# Sequence changes in a minibinder against a SnoaL-like domain protein

The binder covered a surface of the SnoaL-like domain protein from Variibacter gotjawalensis that comprised a proline-containing loop, the adjoining helix and a hydrophobic patch on nearby strands. All structures and outcomes were computed predictions, not measurements.

Target: MPSRTRVEEFIAVVLSGRHDEAIERFYAEDASMQENLNPPRVGRDLLATQERATMAKYARIDTELRGPIFIEGDIVVINWLFRFTDAEGTSFTIDEIAYQQWQGDLIHRERFYYDPGQVKKK

Starting binder, 78 residues: MTEEELLAAIDEAVPELEAALEEADRRGEAPGLAAENLTAEELAYEQYQYLFRNRPEVFAELWFTFTWEEFVEYLRSR

Predicted structure:
């Protein structure tokens, strides 16, 4: 199970905007991420590569932690708020819950829950 | 990337995946995965995974453009 210190270290990296580094440092090699009901995506290196592609798509991504962190054994639950801003200054926000299963000091499985309507551009 | 560019990129990847599925089926590595044997949702699953593995920039755009249901329907209707 992860220590609270380890989880807080992960969160600090995400809050700094280094989302790809968070994946490389805190996820198992065979880790998976699942968005809502979408098929899971598997593989840390592929996940980091895709994250870098997302980061390159936007002029900025502002990240906030919403509320407390919940840690129970190997389970960590985090409410993130992300604001994506494009080169023209248009933005949208994703308010989501990340449900994580850790194995020791690494995240092995993660599922994100959010209303997909938040992603639609105006 | 525009939605038109996204759809073109997805369309370009479809025959690449279909060839890969046919080859895997022929070798017995993934029996029954040739495109002709898959439901629309199964083919969309394979196409989603193909884009994730091989086209990260297209996948990033897909991610912000389509829900899963919309992606399945696009592939079914083309």
């Amino acid at each position: 199970m992860p220590s609270r210190t380890r989880v807080e270290e992960f969160i600090a990296v995400v809050l700094s905007g280094r989302h790809d580094e968070a994946i490389e440092r805190f996820y198992a090699e065979d880790a998976s991420m699942q968005e809502n009901l979408n098929p899971p995506r598997v593989g840390r290196d592929l996940l980091a590569t895709q994250e870098r592609a997302t980061m390159a798509k936007y002029a900025r991504i502002d990240t906030e932690l919403r509320g407390p962190i919940f840690i129970e054994g190997d389970i960590v639950v985090i409410n993130w708020l992300f604001r994506f801003t494009d080169a023209e200054g248009t933005s949208f926000t994703i308010d989501e819950i990340a449900y994580q299963q850790w194995q020791g000091d690494l995240i092995h499985r993660e599922r994100f829950y959010y209303d997909p309507g938040q992603v639609k551009k105006k | 990337m525009t939605e038109e560019e996204l759809l073109a990129a997805i369309d370009e990847a479809v025959p690449e995946l279909e060839a890969a599925l046919e080859e895997a089926d022929r070798r017995g590595e993934a029996p029954g995965l040739a495109a002709e044997n898959l439901t629309a949702e199964e083919l969309a699953y394979e196409q989603y995974q193909y884009l994730f593995r091989n086209r990260p920039e297209v996948f990033a755009e897909l991610w912000f453009t389509f829900t899963w249901e919309e992606f399945v329907e696009y592939l079914r209707s083309r």

Each mutant was built on, and compared with, the incumbent, the best design up to that point. Changes always refer to the binder.

## A60V, W68F and L75V

Binder Ala60 rested on target Ala53, Trp68 lay against target Asn38 and Pro39, and Leu75 had no stable contact. This mutant was predicted to bind far less tightly than the starting design. It could not be placed reliably, so contacts offered no explanation.

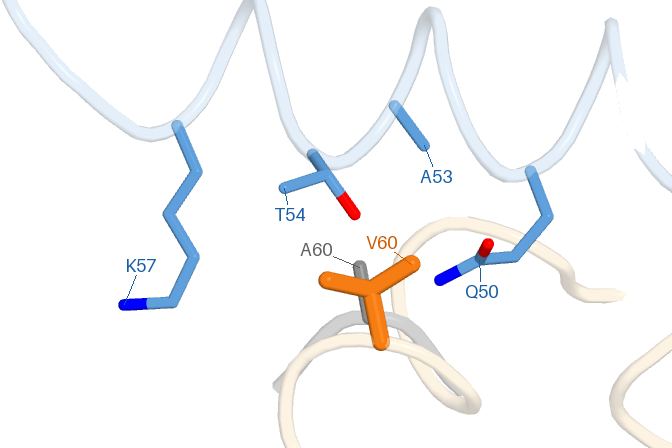
A60V overlaid on the earlier pose near target Ala53 and Thr54, with the old side chain gray, the new orange and target residues blue. Dashes in these pictures mark polar contacts in a single prediction; only those that persist from model to model count as bonds in the text.

## R53K and F64W

Binder Arg53 grazed target Leu46, while Phe64 sat among target Thr54, Lys57, Tyr58, Phe84, Phe92 and Val119. The predicted affinity trailed the incumbent's. Lys53 settled against target Leu46, and Trp64 additionally reached target Ile94. The larger ring may have fitted less comfortably, although neither change was isolated.

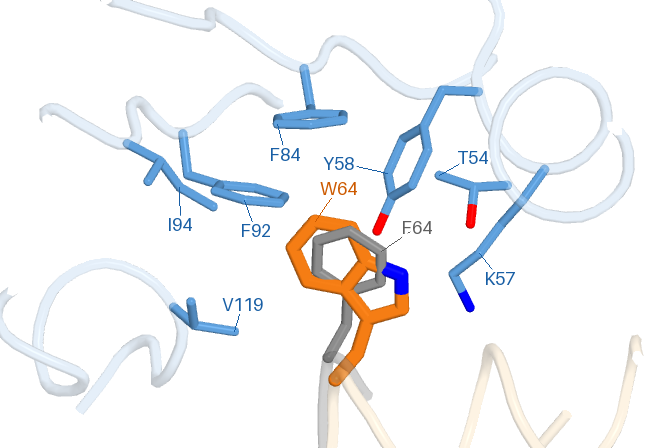
F64W among target Tyr58, Phe84, Phe92 and Ile94.

## A34R, Q49N and F64E

Binder Ala34 lay off the interface, Gln49 hydrogen-bonded to the target's Pro40 backbone, and Phe64 occupied the hydrophobic patch. The changes were predicted to render the binder far less potent. No dependable pose emerged; the shorter Asn49 might have missed its hydrogen bond, compounding the lost ring.

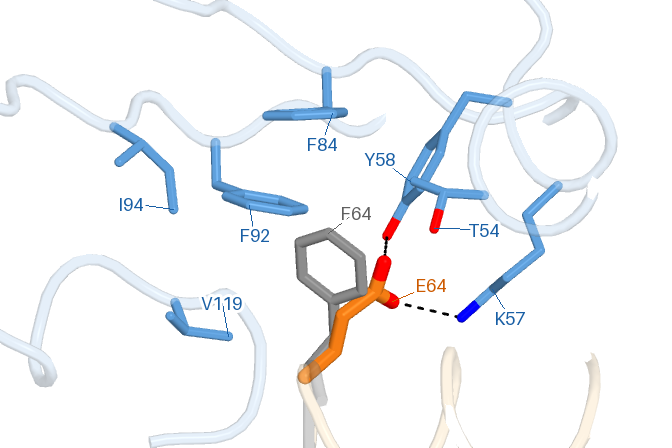
F64E near target Lys57, Tyr58 and Phe92.

## W63E and L75V

Binder Trp63 leaned on target Glu35 and Tyr114, while Leu75 had no regular partner. The pair appeared to improve predicted binding and was carried forward. Glu63 sat near the like-charged target Glu35, but binder Tyr48 gained contact with target Arg41, and Pro56 a backbone hydrogen bond to target Gln50. Removing the bulky indole perhaps let the binder seat better.

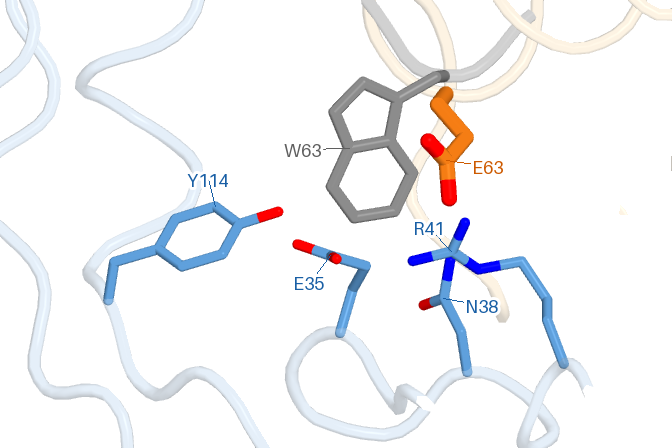
W63E near target Glu35, Arg41 and Tyr114.

## F52I, P56K and F59W

Binder Phe52 touched target Arg41, Leu46, Leu47 and Gln50; Pro56 met target Thr49 and Gln50; Phe59 met target Arg41 and Gln50. Far weaker binding was expected of this mutant. Its placement was uncertain, possibly because three neighbours around target Gln50 changed shape together.

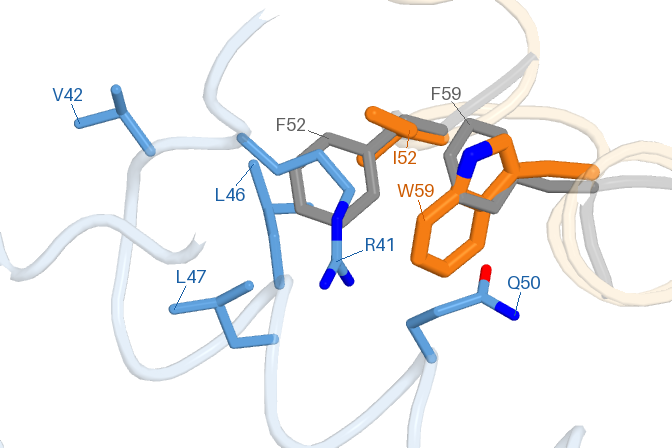
F52I and F59W overlaid on the earlier pose near target Arg41, Leu46 and Gln50.

## R53P, E57D and E61D

Binder Arg53 contacted target Leu46, Glu57 brushed target Ala53, and Glu61 formed a salt bridge with target Lys57. The computed affinity fell far below the incumbent's, with no reliable pose. Proline may have disrupted the second helix, and aspartate may have been too short for the bridge.

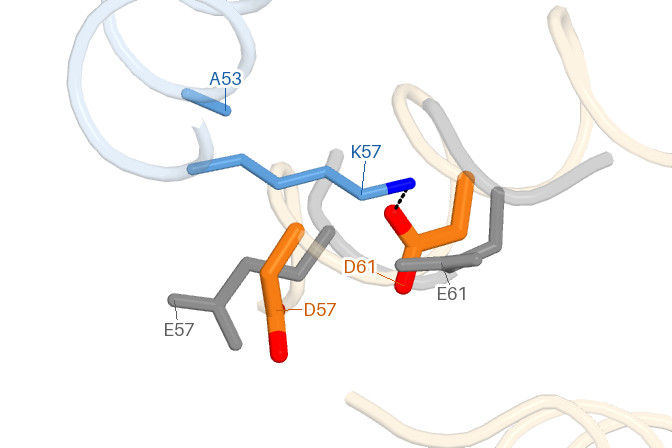
E61D and E57D near target Ala53 and Lys57.

## Y48T, E57F and A60N

Binder Tyr48 hydrogen-bonded to target Asn38 and also touched Pro39 and Arg41. Binder Glu57 and Ala60 only skimmed the target helix. In the prediction, these changes left the binder much less potent. No pose was trustworthy; threonine plausibly could not replace the tyrosine's reach across the loop.

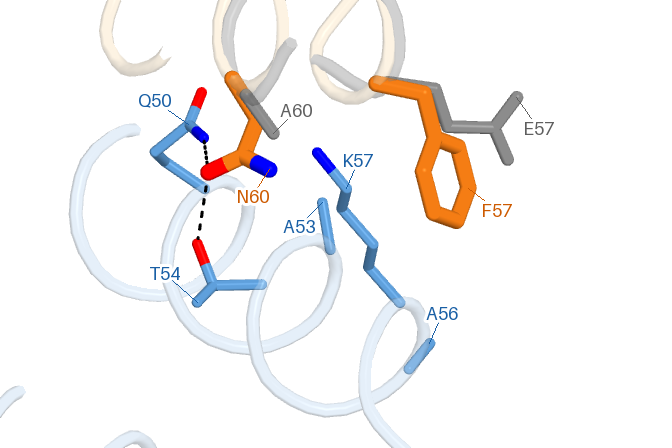
A60N and E57F near target Ala53, Thr54 and Lys57.

## E63M and F64E

Binder Glu63 lay near target Glu35, and Phe64 filled the hydrophobic patch. The pair appeared to impair predicted binding severely. The complex was unresolved, suggesting that relieving the charge repulsion could not offset losing the ring in this background.

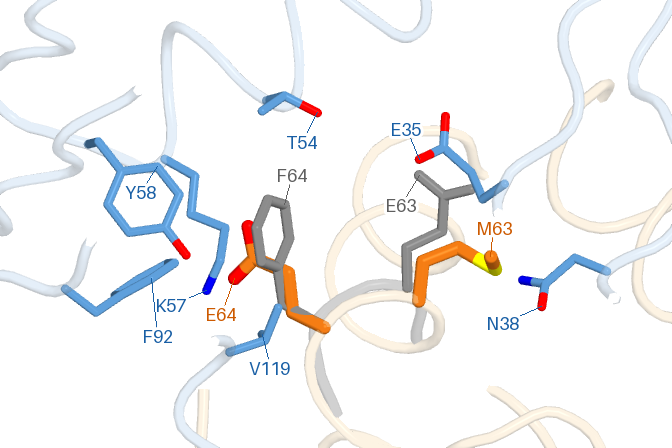
F64E and E63M overlaid on the earlier pose near target Glu35, Tyr58 and Phe92.

## A60V, E63Q and W68F

Binder Ala60 lightly touched target Gln50, Thr54 and Lys57, Glu63 remained near target Glu35, and Trp68 covered target Asn38 and Pro39. This mutant was predicted to bind more tightly and became the incumbent.

Val60 nestled against target Ala53 and Thr54, Gln63 hydrogen-bonded to target Gln50, and Phe68 kept the loop contacts while adding a backbone hydrogen bond to target Asn38. Binder Tyr48 lost its packing against target Asn38 and Arg41, and Pro56 its hydrogen bond. This sequence differed from the first mutant only in having glutamine for tryptophan at position 63, implicating Trp63 in that earlier result.

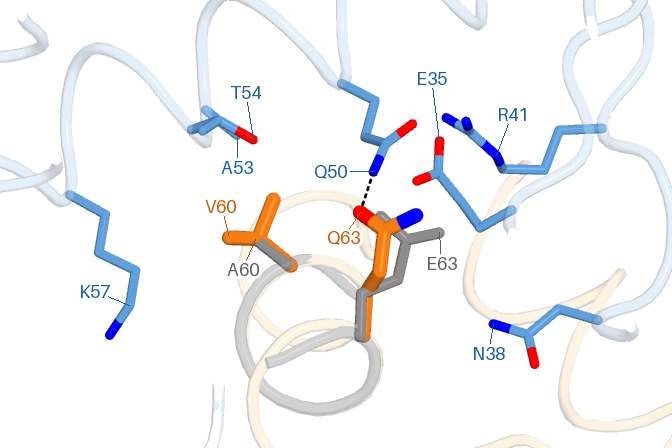
A60V and E63Q near target Glu35, Gln50, Ala53 and Thr54.

## F59M and Q63E

Binder Phe59 lay on target Arg41 and Gln50, and Gln63 hydrogen-bonded to the latter. The predicted affinity roughly equalled the incumbent's, and the pair was not kept. Glu63 retained the hydrogen bond and formed a salt bridge with target Arg41, whereas Met59 lost target Gln50. Gain and loss may have cancelled.

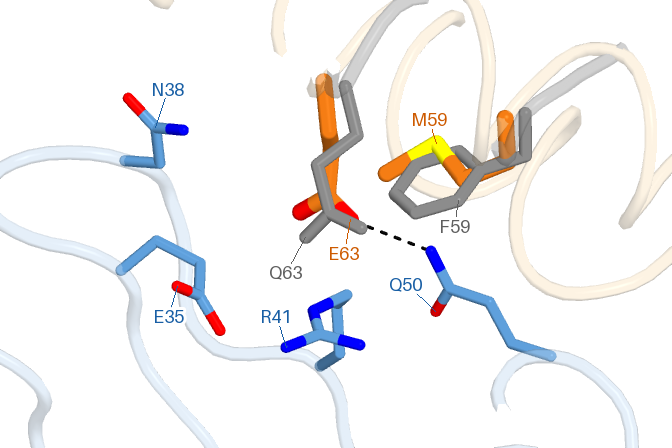
Q63E and F59M near target Arg41 and Gln50.

## Q63E and F64E

Binder Gln63 bonded to target Gln50, while Phe64 contacted target Thr54, Tyr58, Phe84, Phe92 and Val119. These changes were modelled as making the binder far less potent. The pose shifted: Glu63 paired with target Lys121, Glu64 found no lasting partner, and binder Thr67 left target Pro116. Nothing seemed to replace the ring's packing.

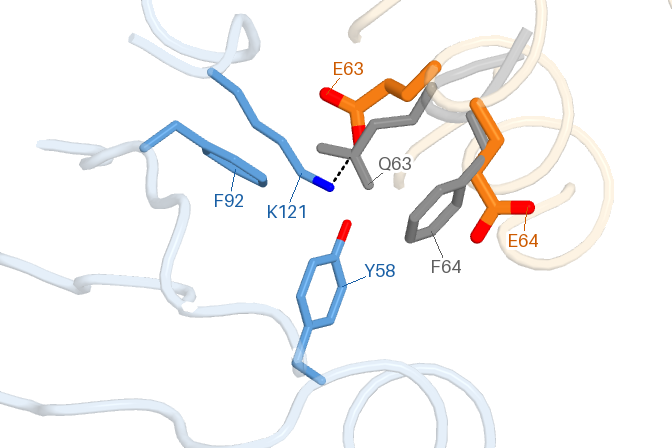
F64E and Q63E near target Tyr58, Phe92 and Lys121, with the old binder overlaid on the new pose.

## F59Y, E61Y and F64K

Binder Phe59 touched target Arg41 and Gln50, Glu61 paired with target Lys57, and Phe64 held the patch. The changes appeared to impair predicted binding greatly. No credible pose remained, perhaps because the salt bridge was removed just as a positive charge arrived near target Lys57.

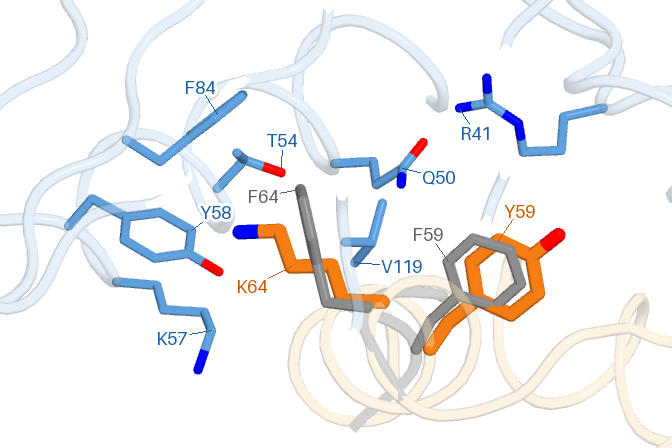
F64K and F59Y overlaid on the earlier pose near target Arg41, Lys57 and Tyr58.

## E57Y, E61L and F64H

Binder Glu57 grazed target Ala53, Glu61 bridged to target Lys57, and Phe64 lay in the patch. This mutant was expected to bind much less tightly and could not be positioned reliably. Leucine could not keep the bridge, and the more polar histidine probably replaced phenylalanine poorly.

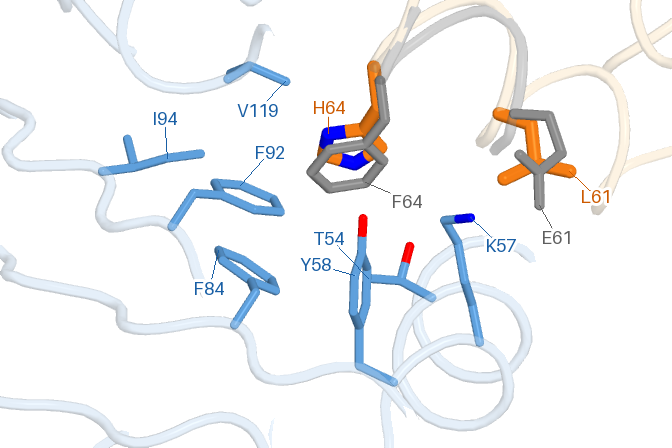
F64H and E61L overlaid on the earlier pose near target Lys57, Tyr58 and Phe92.

## E22A, L33I and F59M

Binder Glu22 and Leu33 lay away from the interface, while Phe59 contacted target Arg41 and Gln50. The predicted affinity exceeded the incumbent's, and all three changes were adopted. Met59 kept both partners, and binder Phe52, Pro56 and Gln63 gained packing against target Val42, Gln50 and Arg41, respectively. Flexible methionine may have let its neighbours settle, but it had brought no gain alongside Q63E, so the distant changes may have contributed.

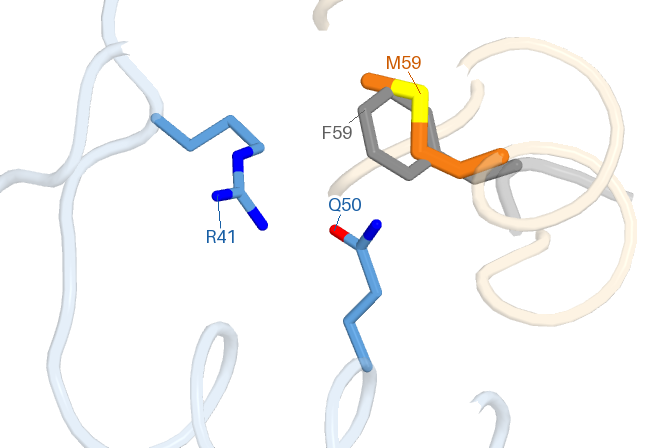
F59M beside target Arg41 and Gln50.

## A19V and F64E

Binder Ala19 had no persistent contact, and Phe64 occupied the patch. The pair was predicted to render the binder far less potent. No reliable pose was found, leaving the lost ring and a disturbed first helix as possible causes.

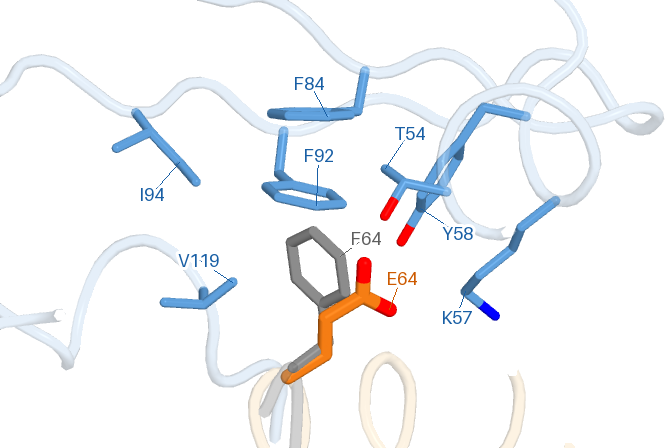
F64E overlaid on the earlier pose near target Tyr58, Phe84 and Phe92.

## D25A and F64E

Binder Asp25 lay off the interface, and Phe64 again occupied the patch. The pair appeared to have little effect on predicted binding, and the incumbent stood. Ala25 stayed clear of the target, while Glu64 formed a salt bridge with target Lys57 and a hydrogen bond to target Tyr58. These bonds at the patch's polar rim apparently compensated for the ring.

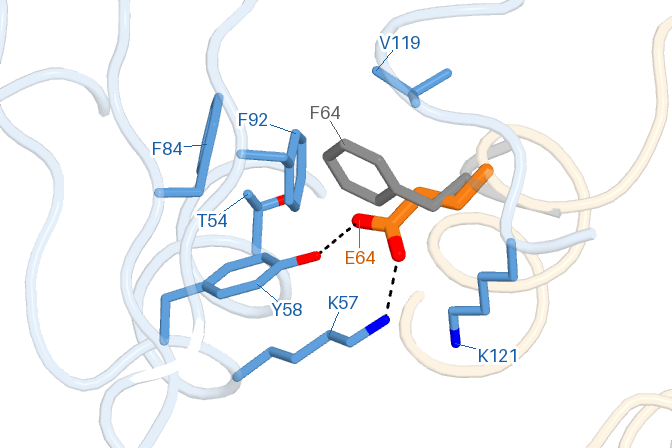
F64E near target Lys57 and Tyr58.

## A34R and F64E

Binder Ala34 made no steady contact, and Phe64 lay in the patch. This mutant was predicted to bind about as well as the incumbent, which was retained. Arg34 found no partner, and Glu64 again engaged target Lys57 and Tyr58. Glutamate therefore seemed viable in some backgrounds, although contacts did not explain why A19V differed.

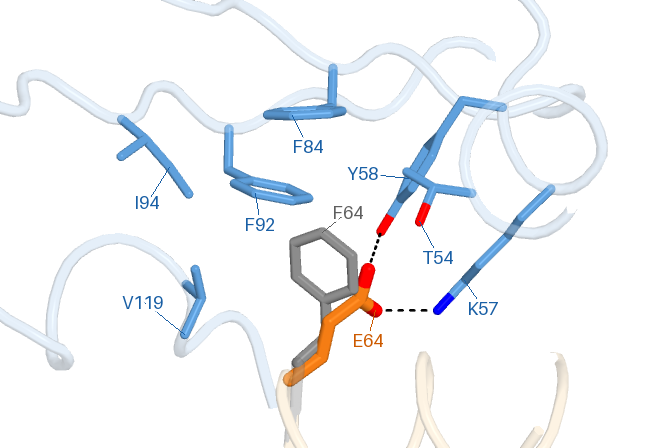
F64E beside target Lys57, Tyr58 and Phe92.

## T39S, V60A and Q63M

Binder Thr39 lay off the interface, Val60 touched target Gln50, Ala53 and Thr54, and Gln63 met target Arg41 and hydrogen-bonded to target Gln50. The computed affinity trailed the incumbent's. Ala60 only brushed the helix, Met63 lay against target Glu35 and Arg41 without the hydrogen bond, and binder Met59 lost target Arg41. Looser packing and the missing bond probably shared responsibility.

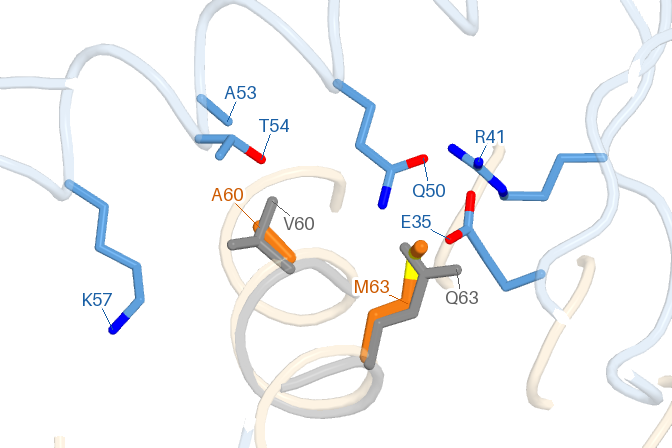
Q63M and V60A near target Glu35, Arg41, Gln50 and Thr54.

## The final design and the target's preferences

The best design carried E22A, L33I, F59M, A60V, W63Q, W68F and L75V. It had a confidently modelled interface and was predicted to bind far better than the start.

Final binder: MTEEELLAAIDEAVPELEAALAEADRRGEAPGIAAENLTAEELAYEQYQYLFRNRPEVMVELQFTFTFEEFVEYVRSR

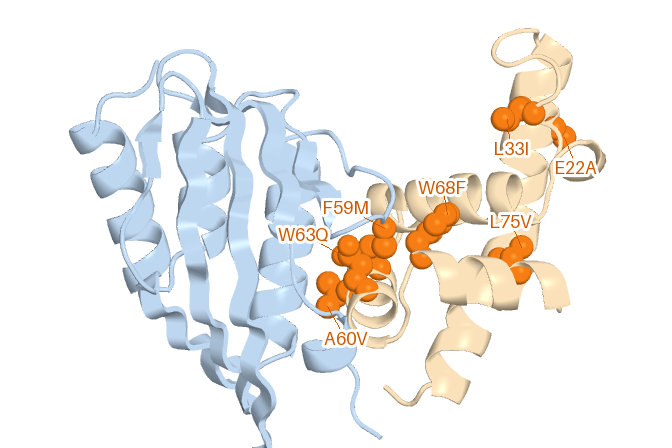
The final complex, with the target pale blue, the binder pale orange and side chains differing from the start as orange spheres.

Along the target's Asn38 to Val42 loop, the predictions favored designs with aromatic residues at binder positions 45, 48, 52 and 68, and with Gln49 bonding to the backbone. Against the target helix, they favored binder Pro56, methionine or phenylalanine at 59, a compact valine at 60, and glutamine or glutamate at 63 to hydrogen-bond with target Gln50. Binder Glu61 and Glu70 complemented target Lys57 and Lys120, although the latter pairing and Tyr45 went untested.

Phenylalanine was the most dependable choice at binder position 64; glutamate matched it only when engaging target Lys57 and Tyr58. With the caveat that changes came in groups, the predictions argued against tryptophan at 63, tryptophan, lysine or histidine at 64, proline at 53, and shortening or neutralizing Glu61.